The binder covered a surface built from a short helix, an exposed tryptophan in the loop after it, and neighbouring strands with arginines at their edges. This surface belonged to the target, a DUF192 domain-containing protein from Solirubrobacterales.

Target sequence: MTRFCEPPARVLPGGLRVYTARTPRSRTLGLAWLPSMDPAAALHFPRCRSVHTFGMRFALDLVWLDAAGAVLRVDRDVPPRRLRSCRRARSVVEVAAGRAAAFVAAGL

Starting sequence of the 64-residue minibinder: NEFFYYGSPEYDLAHTLLTLYFIQKLAEKDGVDFQELIDDEEEFDEYYKVASKIAKEKLAELAQ

This is the structural model for those sequences.
């Protein structure tokens, strides 16, 4: 996937990989216009409390994190053309719909 | 809106979407195909710099 910056920032048990959205393109587009997402990949948006799914071609699970990296909220099966925010969040992780539980269980 | 200010999640979202809108418009003006643009990070970043400033200016006008 060309939208992800190798290497991943974290590798979790079970071969789960967490990538960071660091560039203007990755932070603006996220995963928009991609046909699908590797179910073992996650995209972490540091310093982010809101996301959009415009341009998305598949649904996402969203994992909202506080400053310590603790999970505040999980929004599951978010379809394209939606807006989501979490005012208390300091970052958010996007994974393919249905994948949040596996990542959280692995220590996300 | 008492929650719409610089740094708020609402502001950040509006700025991102408006920036994306202006990237598309600037690409259209220049005859650059948007689908090709999103695959070229260096060129995308050049459009982003201009578009994000315009978006910020527009949001500042709306907040008055």

All structures and outcomes described here were computed, and none was tested by experiment.

In the starting model, the binder's first helix lay across the target's strands and reached its helix, the second met the target's Trp33, and the third lay against the target's Thr23 to Leu29. Each candidate carried one change and was compared with the working design, the best one up to that point.

The first candidate, Gln24Lys, was predicted to weaken binding sharply. The binder's Gln24, in the first helix, had made no steady contact with the target, yet with lysine the complex could not be modelled with confidence. The contacts did not explain this, although added positive charge may have been unwelcome near an arginine-rich surface.

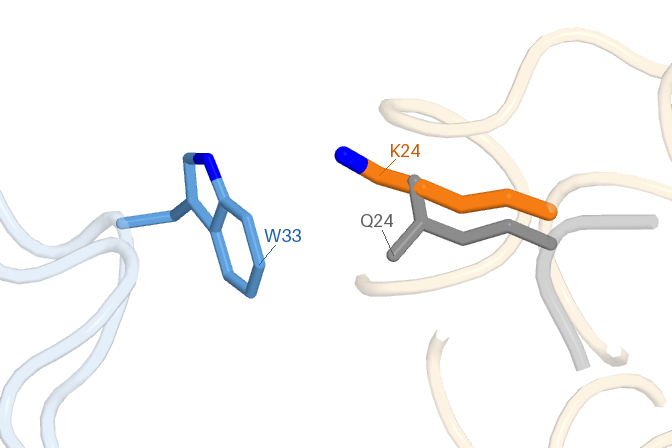
Gln24Lys is shown near the target's Trp33, with the old side chain in gray, the new one in orange and target residues in blue, as in all the close-ups. Here and below, any dashes link polar atoms that lie close in one sampled model; the text follows the consensus of the predictions, so the two can differ.

Gln35Met, compared with the working design, was predicted to reduce affinity greatly. Gln35, in the binder's second helix, had only grazed the target's Trp33. Methionine packed against that ring, but the binder shifted and its Leu20 lost contact with the same tryptophan. The new hydrophobic contact seemed to have come at the expense of the overall fit.

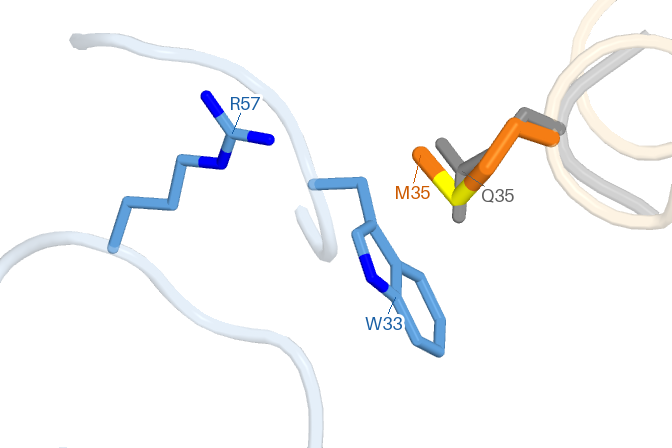
Gln35Met is shown with the target's Trp33 and Arg57.

Ile38Val presumably made the binder far inferior to the working design. From the second helix, Ile38 had packed against the target's Leu29 and Trp33 while its backbone formed a hydrogen bond with the target's Arg25. Valine left the model without a reliable binding arrangement. Being one carbon shorter, it may have lacked the reach to fill this hydrophobic patch.

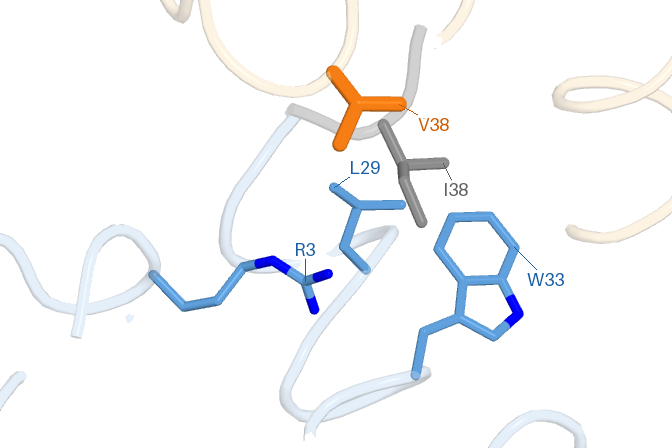
Ile38Val is shown with the target's Arg3, Leu29 and Trp33.

With Phe3Tyr in the binder, predicted binding stayed about the same. Phe3, in the opening loop, had no lasting contact with the target, whereas tyrosine rested against the target's Arg87. Aromatic rings often pair well with arginine, but this peripheral contact apparently added little, and the change was not kept.

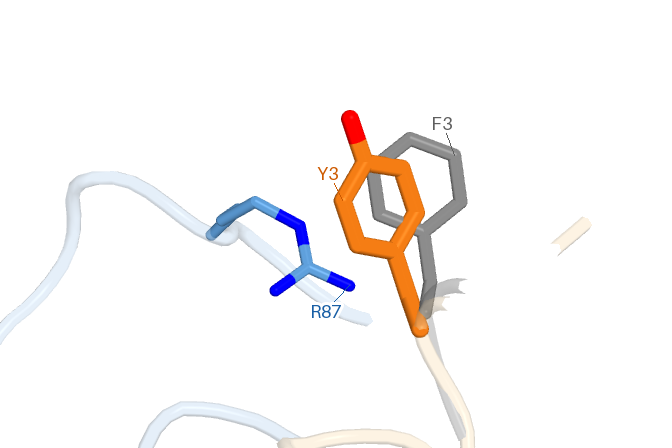
Phe3Tyr is shown with the target's Arg87.

Leu20Val was predicted to reduce affinity. Leu20, in the binder's first helix, had touched both Thr28 and Trp33 of the target, and valine retained only the tryptophan. The shorter side chain probably left a gap against the target's helix.

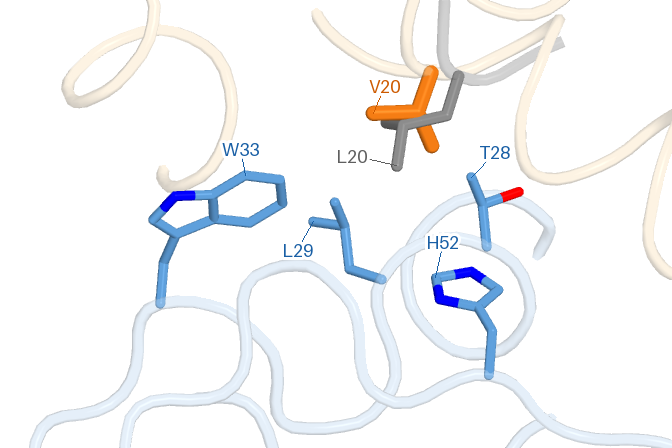
Leu20Val is shown with the target's Thr28, Leu29, Trp33 and His52.

Ile38Arg presumably left the binder on par with the working design. Arginine preserved the backbone hydrogen bond to the target's Arg25 and the packing on Leu29 and Trp33, although it brought a like charge close to the target's Arg3. Its long hydrocarbon stem may have supplied the reach that valine lacked. Isoleucine stayed in place.

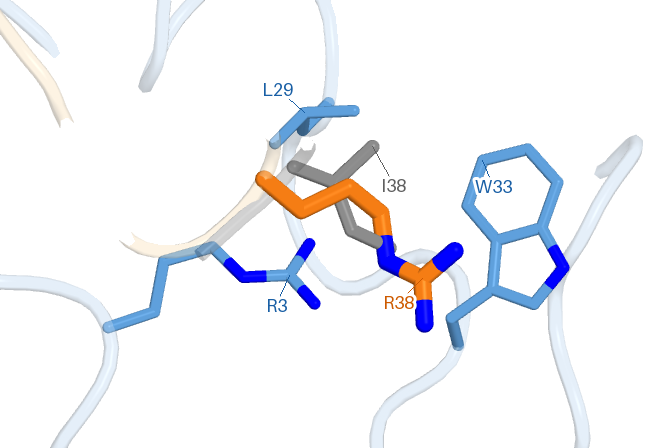
Ile38Arg is shown with the target's Arg3, Leu29 and Trp33.

When Tyr6Glu was introduced, predicted binding improved. Neither tyrosine nor glutamate made steady contact with the target from this position in the binder's opening loop, so no direct interaction accounted for the gain. The negative charge might have complemented the target's arginines at a distance, or altered the loop's preferred shape. Glu6 was carried forward in the new working design.

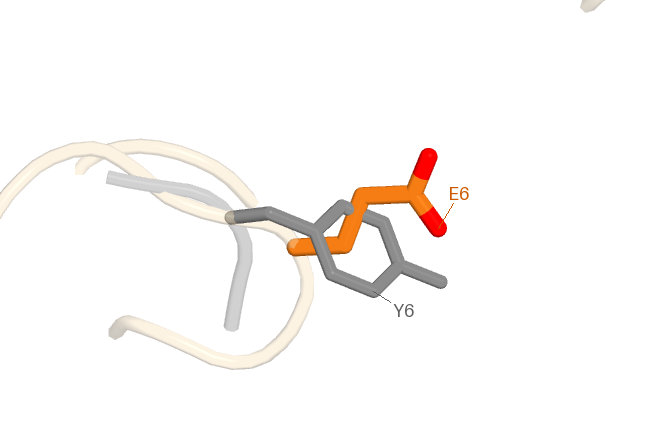
Tyr6Glu is shown with no target residue close enough to be drawn.

Ser8Tyr, compared with this working design, was predicted to lower affinity. Both side chains merely brushed the target's Arg49, which left the loss unexplained by contacts. The binder's Ser8 sat just before the first helix, where serine often caps the backbone, and tyrosine may have removed that support.

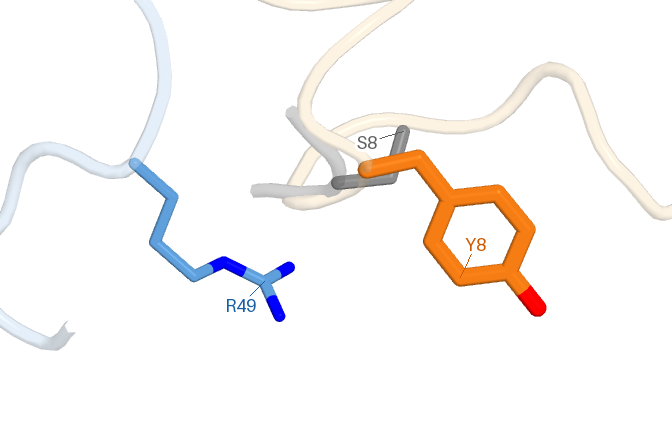
Ser8Tyr is shown with the target's Arg49.

Phe34Trp presumably made the binder superior to the working design. Phe34, in the second helix, had packed against the target's Trp33, and tryptophan kept the same partner. Its broader ring system plausibly covered more of that exposed aromatic surface. Trp34 joined Glu6 in the working design.

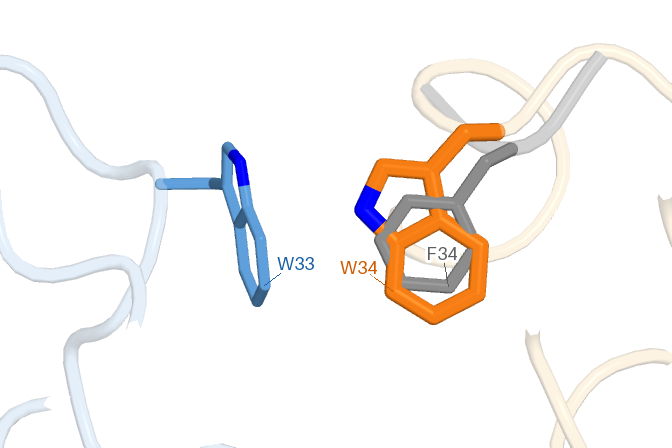
Phe34Trp is shown with the target's Trp33.

With Thr16His, modelled binding became much weaker. Thr16, in the binder's first helix, had rested on the target's Thr28. Histidine kept that contact, reached the target's His52, and formed hydrogen bonds with His52 and the backbone of Thr28. Meanwhile, the binder's Leu20 lost its packing on Thr28. The larger ring may have wedged the helices apart, a cost that the new hydrogen bonds evidently did not repay.

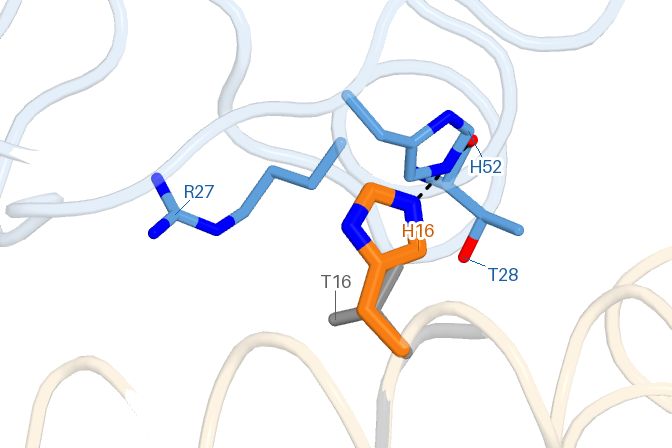
Thr16His is shown with the target's Arg27, Thr28 and His52.

Trp34Lys was predicted to cause a large drop in affinity. The binder's tryptophan had lain against the target's Trp33, and with lysine no dependable pose emerged. Lysine can interact with aromatic rings, but the results for phenylalanine, tryptophan and lysine together suggested that this position needed a broad, flat, hydrophobic face.

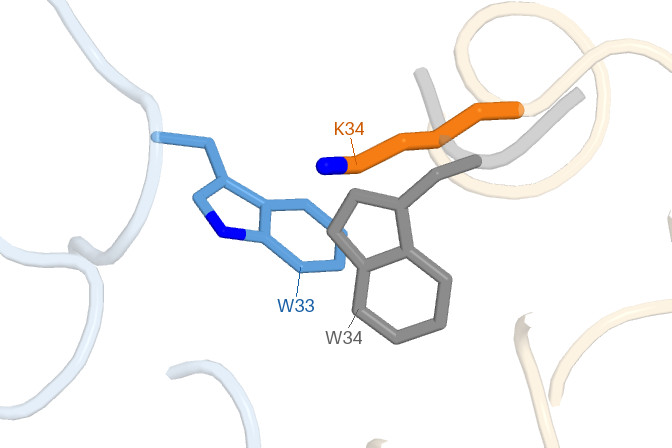
Trp34Lys is shown with the target's Trp33.

Leu20Ile presumably kept the binder level with the working design. By this stage the binder's Leu20 packed only on the target's Thr28, and isoleucine held that contact while adding the target's Leu29. Since valine had fared worse on an earlier design, side-chain size seemed to matter more here than the position of the branch. Leucine was retained.

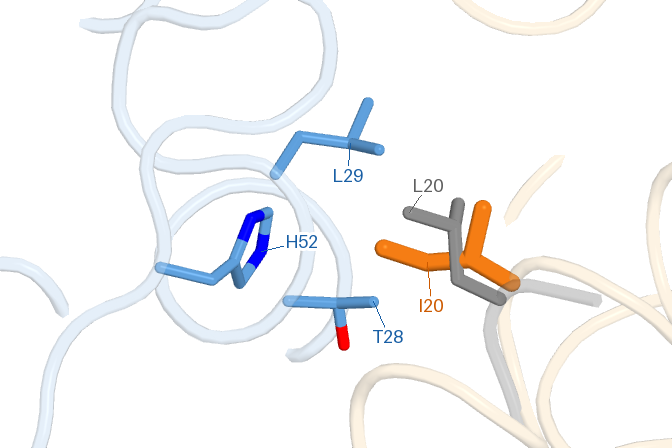
Leu20Ile is shown with the target's Thr28, Leu29 and His52.

Introducing Thr16Leu weakened predicted binding. Leucine kept threonine's contact with the target's Thr28 and extended to His52, but the binder's Leu13 lost its own contact with that histidine. Both larger replacements at position 16, one polar and one hydrophobic, had thus cost a neighbour a contact, which pointed to limited room.

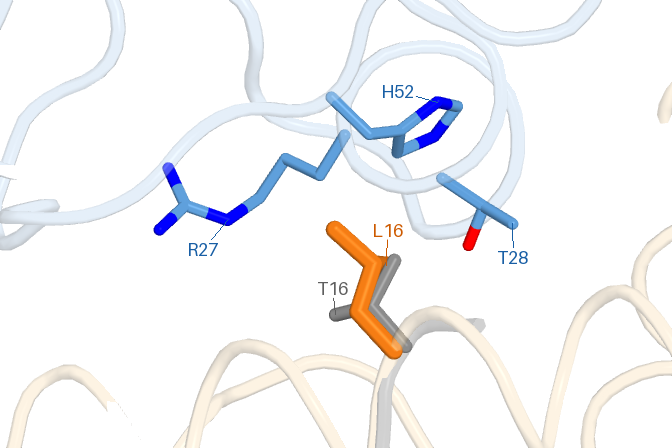
Thr16Leu is shown with the target's Arg27, Thr28 and His52.

Ile38Phe was predicted to reduce affinity substantially. Phenylalanine maintained the backbone hydrogen bond to the target's Arg25 and the packing on Leu29 and Trp33, but the binder's Trp34 no longer lay against Trp33. The rigid ring probably crowded out that aromatic pairing. Position 38 appeared to need more reach than valine offered, in a shape slimmer or more adaptable than a ring.

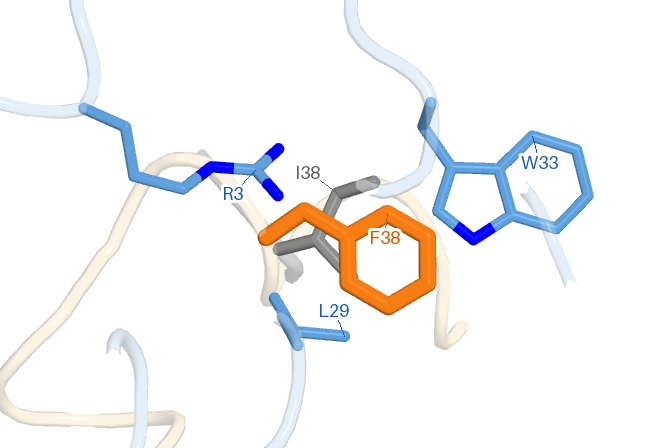
Ile38Phe is shown with the target's Arg3, Leu29 and Trp33.

Phe44Tyr presumably made the binder about equal to the working design. Phe44, in the third helix, had packed on the target's Arg25, Thr28 and Leu29. Tyrosine still packed on Arg25 and Leu29 but formed a hydrogen bond with Thr28, which the binder's Tyr48 now also touched. That bond may only have offset the cost of taking a hydroxyl group out of water, and the change was not adopted.

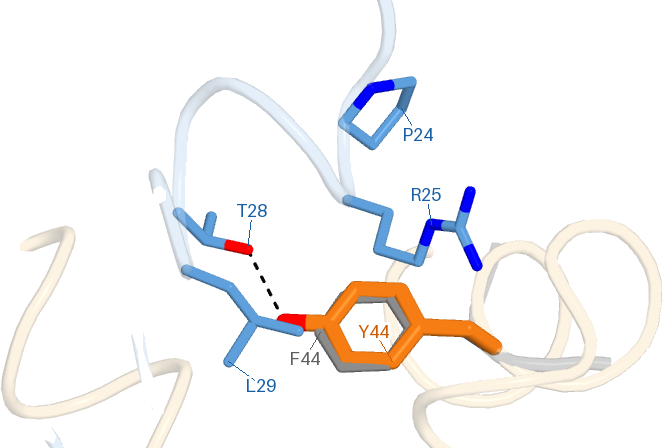
Phe44Tyr is shown with the target's Pro24, Arg25, Thr28 and Leu29.

With Leu13Phe, predicted binding fell steeply. From the first helix, Leu13 had nestled among the target's Ser50, Val51, His52 and Leu83. Phenylalanine gave up His52 and reached toward Arg84 and Ser85. The binder's Pro9 also gained the target's Ser85, but lost its packing on Arg49 and its backbone hydrogen bond to Ser50, while the binder's Tyr48 picked up Thr28. The ring seemed too large for the site, pushing the start of the helix out of its seat.

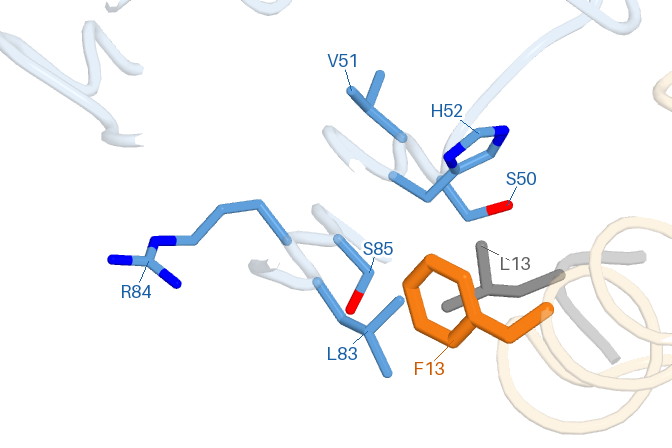
Leu13Phe is shown with the target's Ser50, Val51, His52, Leu83, Arg84 and Ser85.

Leu17Ser was predicted to diminish affinity. In the working design, Leu17 of the first helix packed on the target's His52 and Phe54, rings that serine could hardly reach. The binder's Leu20 regained the target's Trp33, while its Asp45 lost contact with the target's Pro24. A small polar residue probably left the two rings poorly covered.

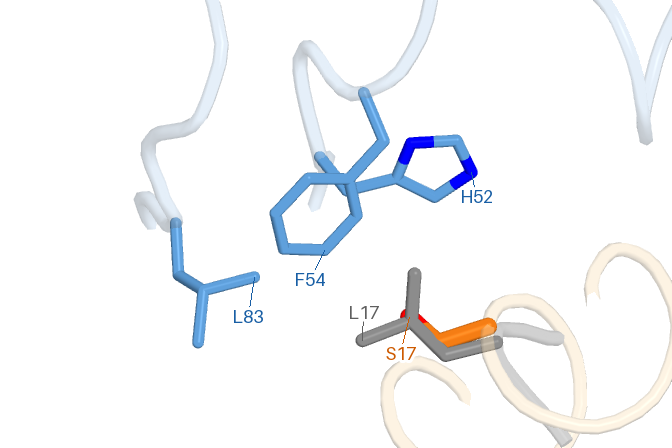
Leu17Ser is shown with the target's His52, Phe54 and Leu83.

Phe3Asp presumably left the binder comparable to the working design. Phenylalanine now only skimmed the target's Arg87, and aspartate did likewise, forming no salt bridge despite its opposite charge. Like the tyrosine result, this suggested that the binder's position 3 contributed little. The change was set aside.

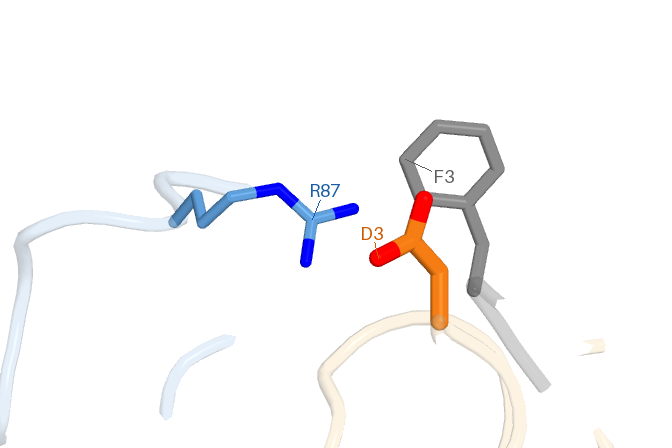
Phe3Asp is shown with the target's Arg87.

When Glu10Thr was introduced, modelled binding weakened. Glu10, near the start of the binder's first helix, had formed a salt bridge with the target's Arg87. Threonine, shorter and uncharged, made no steady contact, although the binder's Leu20 again touched the target's Trp33. Loss of the charge pair was the likeliest cause, and glutamate stayed.

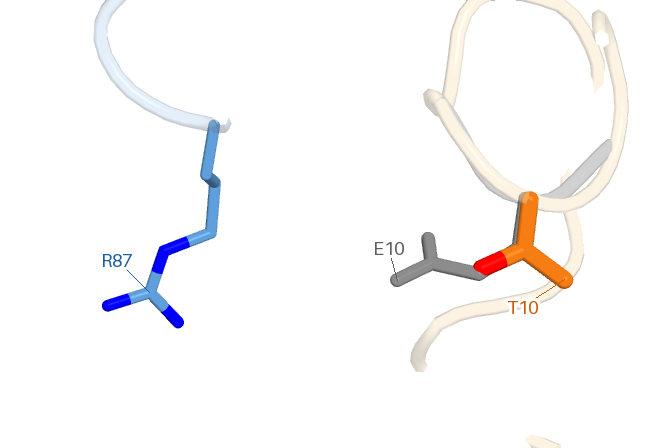
Glu10Thr is shown with the target's Arg87.

The best design overall carried Tyr6Glu+Phe34Trp. It was predicted to bind better than the starting design, and its interface was modelled with confidence.

Final sequence: NEFFYEGSPEYDLAHTLLTLYFIQKLAEKDGVDWQELIDDEEEFDEYYKVASKIAKEKLAELAQ

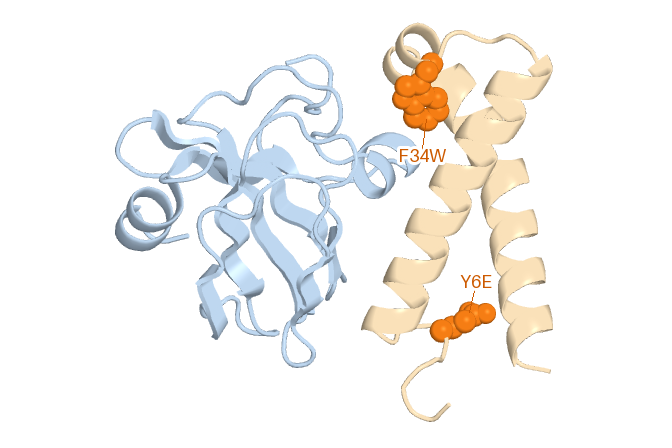
The whole final complex is shown with the target in pale blue, the binder in pale orange and the side chains that differ from the start as orange spheres.

Taken together, the predictions favored closely fitted hydrophobic side chains along the binder's first helix. They preferred leucine at 13 against the target's strands, a small residue such as threonine at 16 against Thr28, leucine at 17 over His52 and Phe54, and leucine or isoleucine at 20 against the target's helix. At the edge, they favored glutamate at 10 to pair with the target's Arg87, and glutamate over tyrosine at 6. The binder's Gly7 and Pro9 made backbone hydrogen bonds to the target's Arg49 and Ser50, but were never varied.

Around the target's Trp33 and Leu29, the predictions favored a broad aromatic ring at binder position 34, with tryptophan the best tried, and isoleucine or arginine at 38. Against the target's helix, position 44 accepted phenylalanine or tyrosine, with the untested Glu41, Asp45 and Tyr48 of the binder completing that patch. The changes to avoid were extra bulk at 8, 13 or 16, shorter side chains at 10, 17, 20 or 38, phenylalanine at 38, lysine at 24 or 34, and methionine at 35. Above all, the predictions disfavored gaining a new contact by displacing one that a neighbour already made.